# Designing a minibinder for an NlpC/P60 protein

The target is an NlpC/P60 domain-containing protein from Chromatiaceae.

Target sequence: MLMLVSGCSGVGSREDGGDAGRRADLVLAGLSLIGSPYVYGGESPREGFDCSGLTFYAHHRVGVSIPRTAKAQKKASRPIPIDRLRSGDMVFFKTAPGVYHVGLMVDRERFVHASSSRSRVRLARLNTPYWRAHYLGAGTYLN

Starting minibinder: DDDEDDDEEDDDDERDRRREREDEEDERIIILLRKFYEKALNQKSPRKAIKLVLKAFKELLKFLARNPGRSPYVAEAFLYWVRELLRKRRALQQ

Folding the sequences together gives this model.
């Protein structure tokens, strides 16, 4: 059906609505995936997602190409100071030595991410002891 | 890169437990609204598609009545899916 996951062309054209519209669509793309299963290496609704696969897929839905791994996503992103963090920005964590994690902010307090411990895409709050302790920085591929 | 998540529960603080329940409720309504959208998109009959949108709207209103002052993005997600439904159904009817 025309509503298939590829409802957009493979290469997104520039929209006249500007970056504000793209940012809103990025956030909604991420929210629409809540409940999807966590799958290591996953990057699609059919198979499920790991943390960077979720952000990879959501960005591609709005015509933005980003690296596949969380570490590479942080490295190539434009850094955002925590006091300027807003919906649509990515938040990065180091959850263990050599273990990186990423989520997508949906409002001022919460981000969506593929959670291995909860086995699904879910909401989480940035200002909590666990996520605060592992916070590595924020970044964006928009604007 | 290894993508692992070790999310410890905040069960010793009533404020943290309430926030977790709120987030889980938001997740459930978002999943429900998405399922209504998907069902409505697959309906060939415009009347049946509208009926599904109205059912989704009723669920949204029940959620908002139980959760005054909650973040508006649940309502925004509903409106987004209504707009997407209208856009895609017009394309399918061409």
């Amino acid at each position: 059906m025309l509503m298939l996951v590829s409802g957009c062309s493979g290469v997104g054209s520039r929209e006249d609505g500007g970056d504000a519209g793209r940012r809103a669509d990025l956030v909604l793309a991420g929210l629409s995936l809540i409940g999807s299963p966590y799958v290591y290496g996953g990057e699609s609704p059919r198979e499920g997602f790991d943390c960077s696969g979720l952000t990879f897929y959501a960005h591609h839905r709005v015509g933005v190409s980003i690296p596949r791994t969380a570490k590479a996503q942080k490295k190539a992103s434009r850094p955002i100071p925590i006091d300027r963090l807003r919906s649509g920005d990515m938040v990065f964590f180091k959850t263990a030595p050599g273990v990186y994690h990423v989520g997508l902010m949906v409002d001022r307090e919460r981000f969506v991410h593929a959670s291995s411990s909860r086995s699904r895409v879910r909401l989480a709050r940035l200002n909590t002891p666990y996520w605060r302790a592992h916070y590595l920085g924020a970044g964006t591929y928009l604007n | 890169d290894d993508d692992e998540d070790d999310d410890e529960e905040d069960d010793d603080d009533e404020r943290d437990r309430r926030r977790e329940r709120e987030d889980e409720e938001d997740e459930r309504i978002i999943i429900l609204l998405r399922k209504f959208y998907e069902k409505a998109l697959n309906q060939k009959s415009p009347r049946k598609a509208i009926k599904l949108v109205l059912k989704a709207f009723k669920e949204l209103l029940k959620f908002l009545a139980r959760n005054p002052g909650r973040s508006p993005y649940v309502a925004e997600a509903f409106l987004y899916w209504v707009r997407e439904l209208l856009r895609k159904r017009r394309a399918l009817q061409q």

All structures and binding effects described here come from computational prediction, not from measurement.

## Helix 3 and the N-terminal loop

Design 1 makes the mutation L92M near the end of the binder's helix 3, where leucine has no lasting contact with the target. The complex is predicted to form as readily as before, so the starting design remains the incumbent, the best so far. Methionine finds no steady partner either, which probably explains the neutral result.

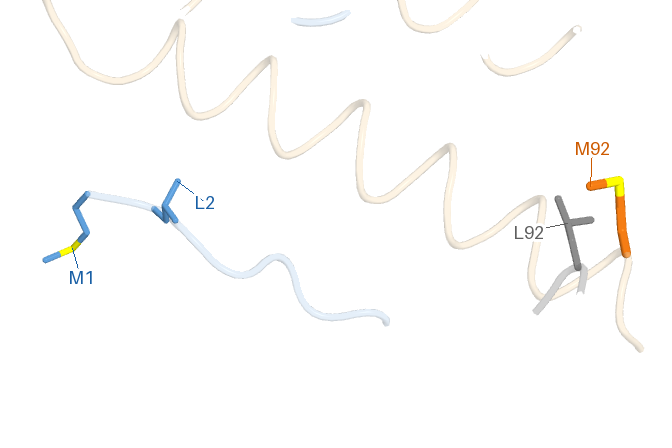
L92M beside target M1 and L2, with the old side chain gray, the new one orange and target residues blue. Each close-up shows one of several predicted models, with close polar atoms joined by dashes; the text counts only contacts that most of the models share.

Design 2 is D3E/Y73M. In the binder's N-terminal loop, D3 touches target C51 and hydrogen-bonds to S52, but lies near the like charge of D50. On helix 3, Y73 rests against target L31 and D107. In silico, affinity improves, and this design becomes the incumbent. E3 forms a backbone hydrogen bond with target Y100, while M73 lies against target L31, R110 and L123. A rearranged loop or the flexible methionine's fit could be responsible.

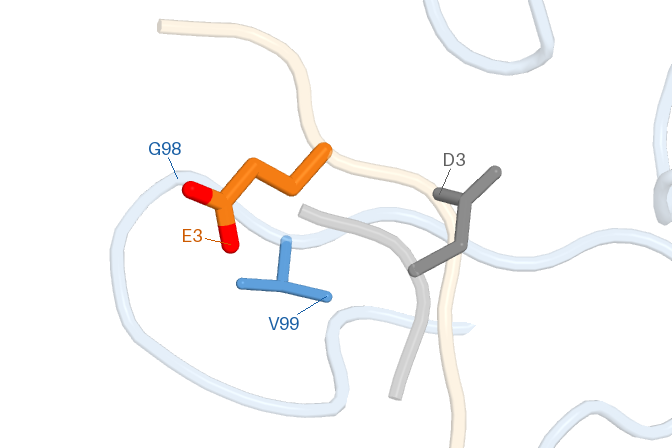
D3E near target G98 and V99, with the old binder overlaid on the new pose.

Design 3 is D2E/D10N/E76A. Binder D2 has no stable partner, D10 forms a salt bridge with target R118, and E76 on helix 3 grazes target L28. Against the incumbent, predicted binding is equivalent, and the mutations are dropped. E2 reaches target Y40, N10 hydrogen-bonds to R118, and A76 still grazes L28. A neutral amide may be an adequate partner for that arginine.

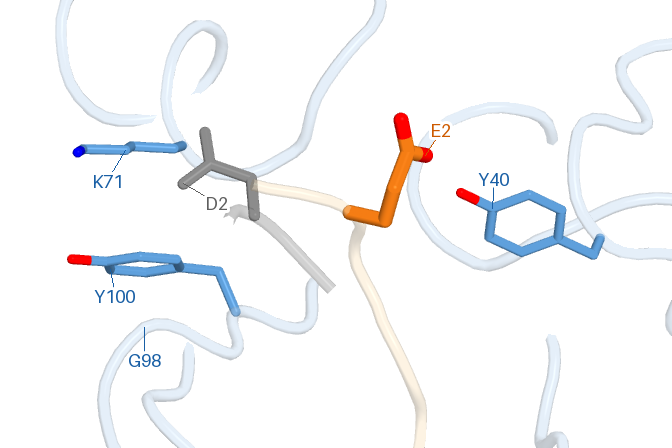
D2E with target Y40, K71, G98 and Y100.

## Helix 1 and the acidic stretch before it

Design 4 is R19Q/I31T, both on helix 1. R19 leans on target R125 despite their shared positive charge, and I31 sits against target I34 and G35. With these mutations, the complex is expected to form less readily, so the incumbent stays. Q19 still touches R125, but T31 only brushes I34. The pose shifts, and binder E8 loses target R122 and W131. The smaller, more polar threonine may loosen the fit, although neither mutation is isolated here.

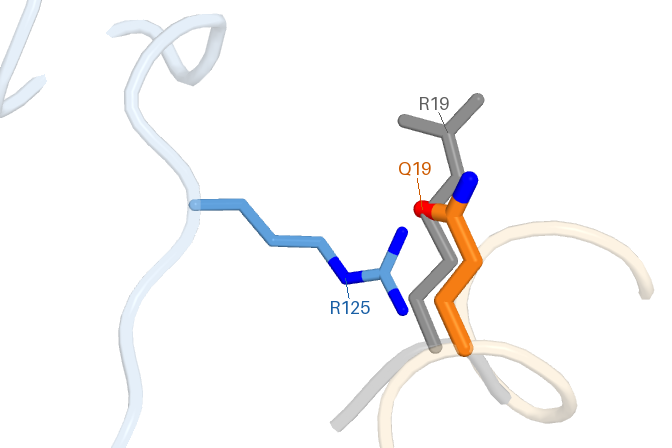
R19Q next to target R125.

Design 5 is D1Q/D5E/A77T. Binder D1 has no steady contact, D5 hydrogen-bonds to target S116 and, through its backbone, to T95, and A77 on helix 3 just reaches target L28. Computed affinity improves, making this the new incumbent. Q1 remains free, while E5 keeps the bond to T95 and rests on S116. T77 lightly touches target L28, L31 and S32. Threonine may fill the gap between helices better than alanine, but the credit belongs to the three mutations together.

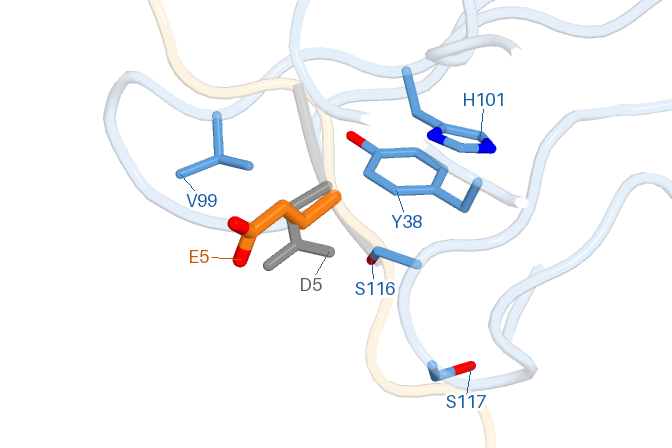
D5E among target Y38, V99, H101, S116 and S117.

Design 6 is E4D/D7G/E76R. Binder E4 lies near target D50, touches C51 and A70, and hydrogen-bonds to S52 and the A70 backbone. D7 rests on and hydrogen-bonds to target Y130, and E76 skims target L28. Predicted binding matches the incumbent, which is retained. D4 and G7 lose their steady contacts, R76 still skims L28, and the pose moves. A new salt bridge from binder E27 to target R122 may offset the losses.

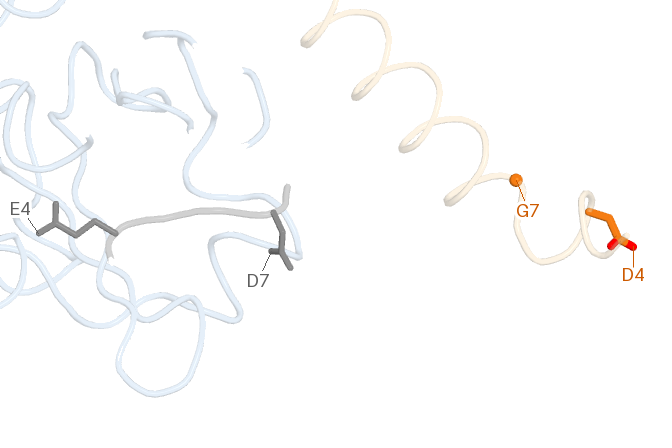
E4D and D7G, with the old binder overlaid on the new pose and no target residue near enough to show.

## The helical face and its edges

Design 7 is W81M, replacing a helix 3 tryptophan that lies against target S32. The complex is predicted to form more readily, and this design takes over as the incumbent. M81 keeps the S32 contact, and binder T77 now settles against target L31 and S32. Because the mutation stands alone, the gain can be assigned to it. The likely reason is that a slimmer, flexible side chain lets helix 3 seat more closely than the rigid indole ring allows.

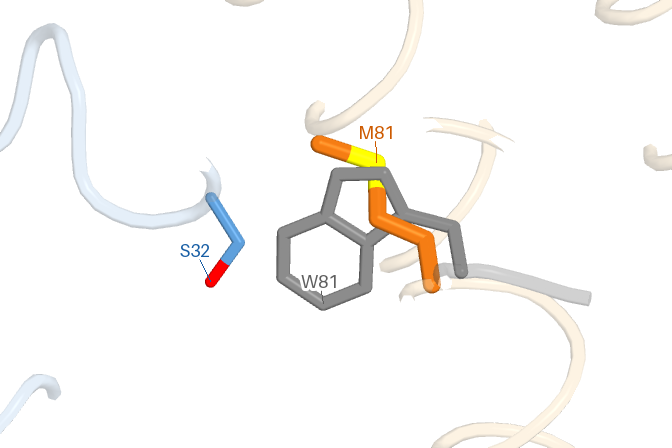
W81M against target S32.

Design 8 is R19Q/G69K. Binder R19 sits against target R125, while G69, in a loop, has no regular partner. In silico, affinity is on par with the incumbent, and neither mutation is kept. Q19 preserves the R125 contact, and K69 makes no steady contact. Removing the like-charge pairing brings no evident benefit, perhaps because water already screens it.

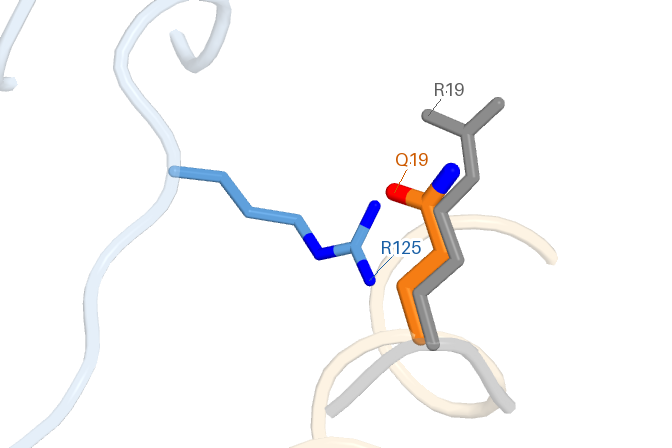
R19Q beside target R125.

Design 9 is D2N, at a loop residue that now touches target T69. Compared with the incumbent, modelled binding is equivalent, so D2 stays. N2 rests on target Y40 instead, suggesting that this end of the loop can switch partners and does not need the charge.

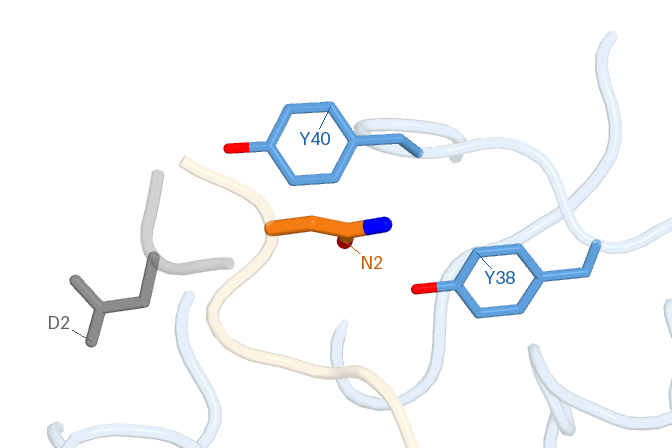
D2N near target Y38 and Y40, with the old binder overlaid on the new pose.

Design 10 is E4N/I31T/R87E. Binder E4 touches target C51 near D50, I31 covers target I34 and G35, and R87 on helix 3 faces the like charge of target R61. The complex is expected to form as readily as the incumbent's, which keeps its place. N4 loses contact, T31 rests on G35, and E87 forms a salt bridge with R61. The pose shifts, breaking the salt bridges from binder E8 and D10 to target R122 and R118. Gains and losses may cancel.

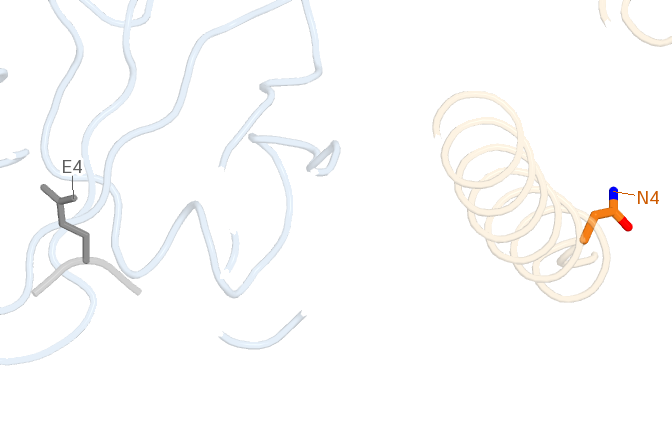
E4N, with the old binder overlaid on the new pose and no target residue within drawing range.

## The helix 1 contact patch

Design 11 is I31T/I50A/E76A. Binder I31 contacts target I34 and G35, I50 on helix 2 has no lasting target contact, and E76 grazes target L28. Computed affinity is level with the incumbent, which stands. Neither alanine changes its position's contacts. T31 rests only on G35, but binder R34 gains a hydrogen bond to that glycine's backbone, possibly making up for the lost hydrophobic contact.

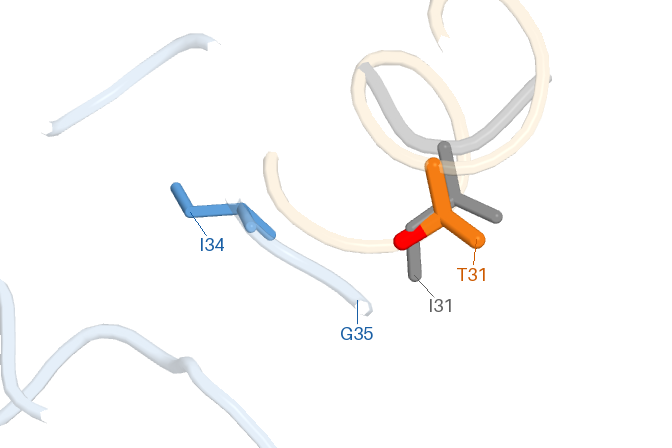
I31T with target I34 and G35.

Design 12 repeats R19Q/I31T on the present incumbent, where R19 again touches target R125 and I31 touches target I34 and G35. Predicted binding is equivalent, and the pair is set aside. Q19 keeps R125, T31 keeps G35, and binder R34 again bonds to the G35 backbone. The contrast with design 4 suggests that the cost of this pair depends on the rest of the binder.

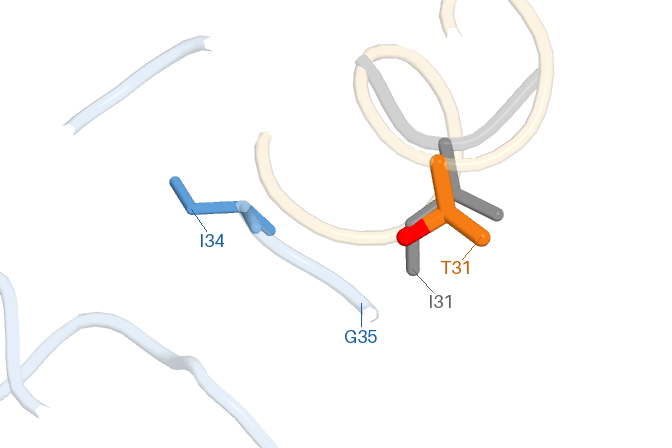
I31T beside target I34 and G35.

Design 13 is E27L/T77F. Binder E27 forms salt bridges with target R120 and R122, hydrogen-bonds to the L123 backbone, and lies against I34, R122 and L123. T77 sits on target L31 and S32. The complex is predicted to form far less readily, and the incumbent is unchanged. L27 retains only target I34, since leucine cannot replace a carboxylate's polar bonds. F77 adds target L28, but binder I31, M73 and Y80 each lose a contact. Lost charge pairing, crowding by the phenyl ring, or both could explain the large drop.

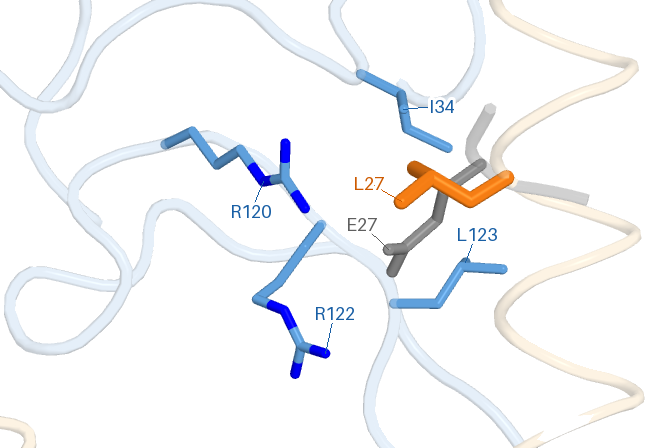
E27L among target I34, R120, R122 and L123.

## Charged residues along the loop and helices

Design 14 is D2N/E20R/D26V. Binder D2 touches target T69. On helix 1, E20 has no steady partner and D26 forms a salt bridge with target R110. In silico, affinity is on par with the incumbent, so none is adopted. N2 brushes target Y40 and V99, R20 approaches the like charge of R118, and V26 rests on L123. Binder E27 loses its bridge to target R120. New loop hydrogen bonds to target Y100, H101 and Y130 may compensate for the poorer charge pairing.

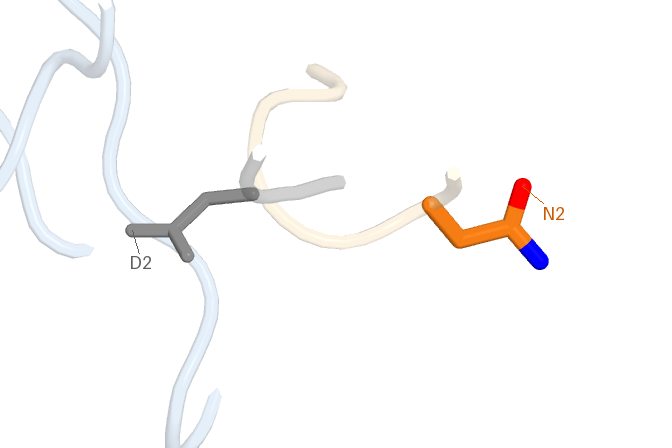
D2N, with the old binder overlaid on the new pose and no target residue close enough to appear.

Design 15 is R19Q/I31T/E76A. The original residues touch target R125, target I34 and G35, and, faintly, target L28, respectively. Against the incumbent, expected binding is equivalent, and nothing is carried forward. Q19 and A76 keep their predecessors' contacts, while T31 only skims I34 and G35. The hydrogen bond from binder R34 to the G35 backbone reappears and may again compensate.

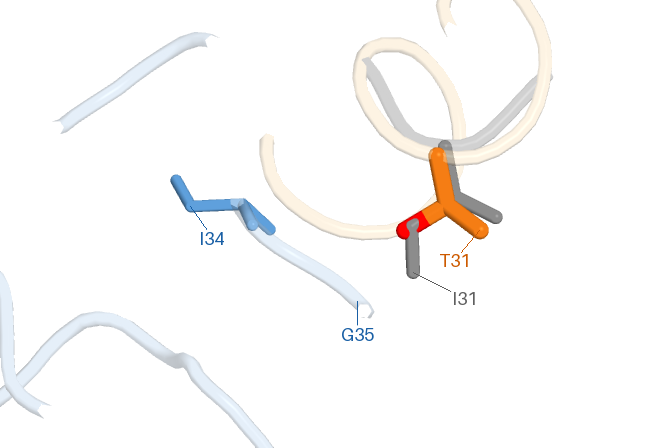
I31T next to target I34 and G35.

Design 16 is E4D/E8R/D11A. Binder E4 touches target C51 near D50. E8 forms a salt bridge with target R122 and rests on R118 and W131, while D11 grazes target T128 and P129. The complex is predicted to form just as readily, leaving the incumbent in place. D4 makes a backbone hydrogen bond to target T95, R8 lies near the like charge of R118, and A11 loses contact. Binder D10 loses its bridge to R118, but E5 gains contacts with target H113, S116 and S117. The loop seems able to absorb a charge reversal by rearranging.

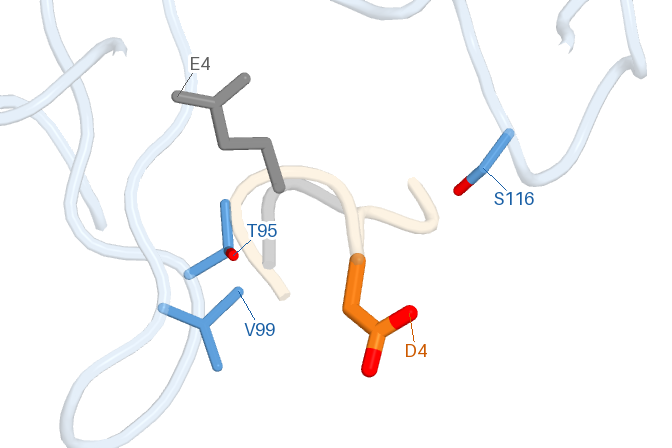
E4D near target T95, V99 and S116, with the old binder overlaid on the new pose.

## The whole interface

The best overall is design 7, carrying D1Q/D3E/D5E/Y73M/A77T/W81M. It is predicted to bind far better than the starting design, with a confidently modelled interface.

Final sequence: QDEEEDDEEDDDDERDRRREREDEEDERIIILLRKFYEKALNQKSPRKAIKLVLKAFKELLKFLARNPGRSPMVAETFLYMVRELLRKRRALQQ

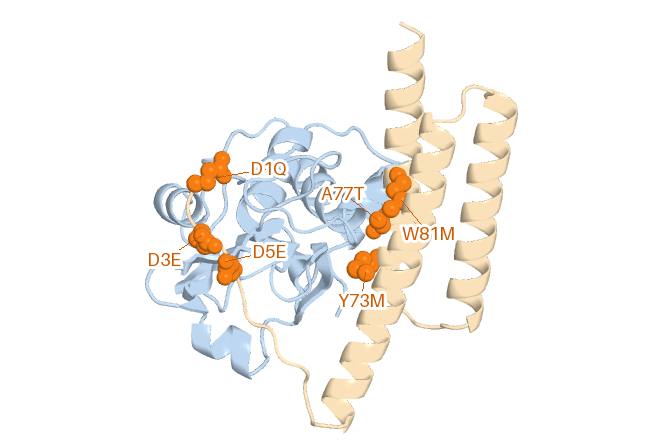
The final complex, with the target pale blue, the binder pale orange and side chains that differ from the start as orange spheres.

The predictions favor an acidic face on helix 1 opposite the target's arginines. Binder E27 pairs with target R120 and R122, D23 with R110 and R125, and D26 with R110, although D26 can be replaced in at least one combination. Nearby, binder I30 and I31 cover target I34, and binder R34 hydrogen-bonds to the target backbone.

On helix 3, the models favor moderately sized side chains against target L31 and S32: methionine at 73, threonine at 77 and methionine at 81, of which only the last is tested alone. Binder Y80 covers target L28, A29 and S32, while R83 and E84 pair with target D25 and R61.

The acidic N-terminal loop reaches target S115 to R118, Y130 and W131, but tolerates many substitutions, and mutations at peripheral positions such as 76 and 92 show no computed benefit. The predictions argue against tryptophan at 81 and, most strongly, against combining a hydrophobic replacement for E27 with a bulky ring at 77.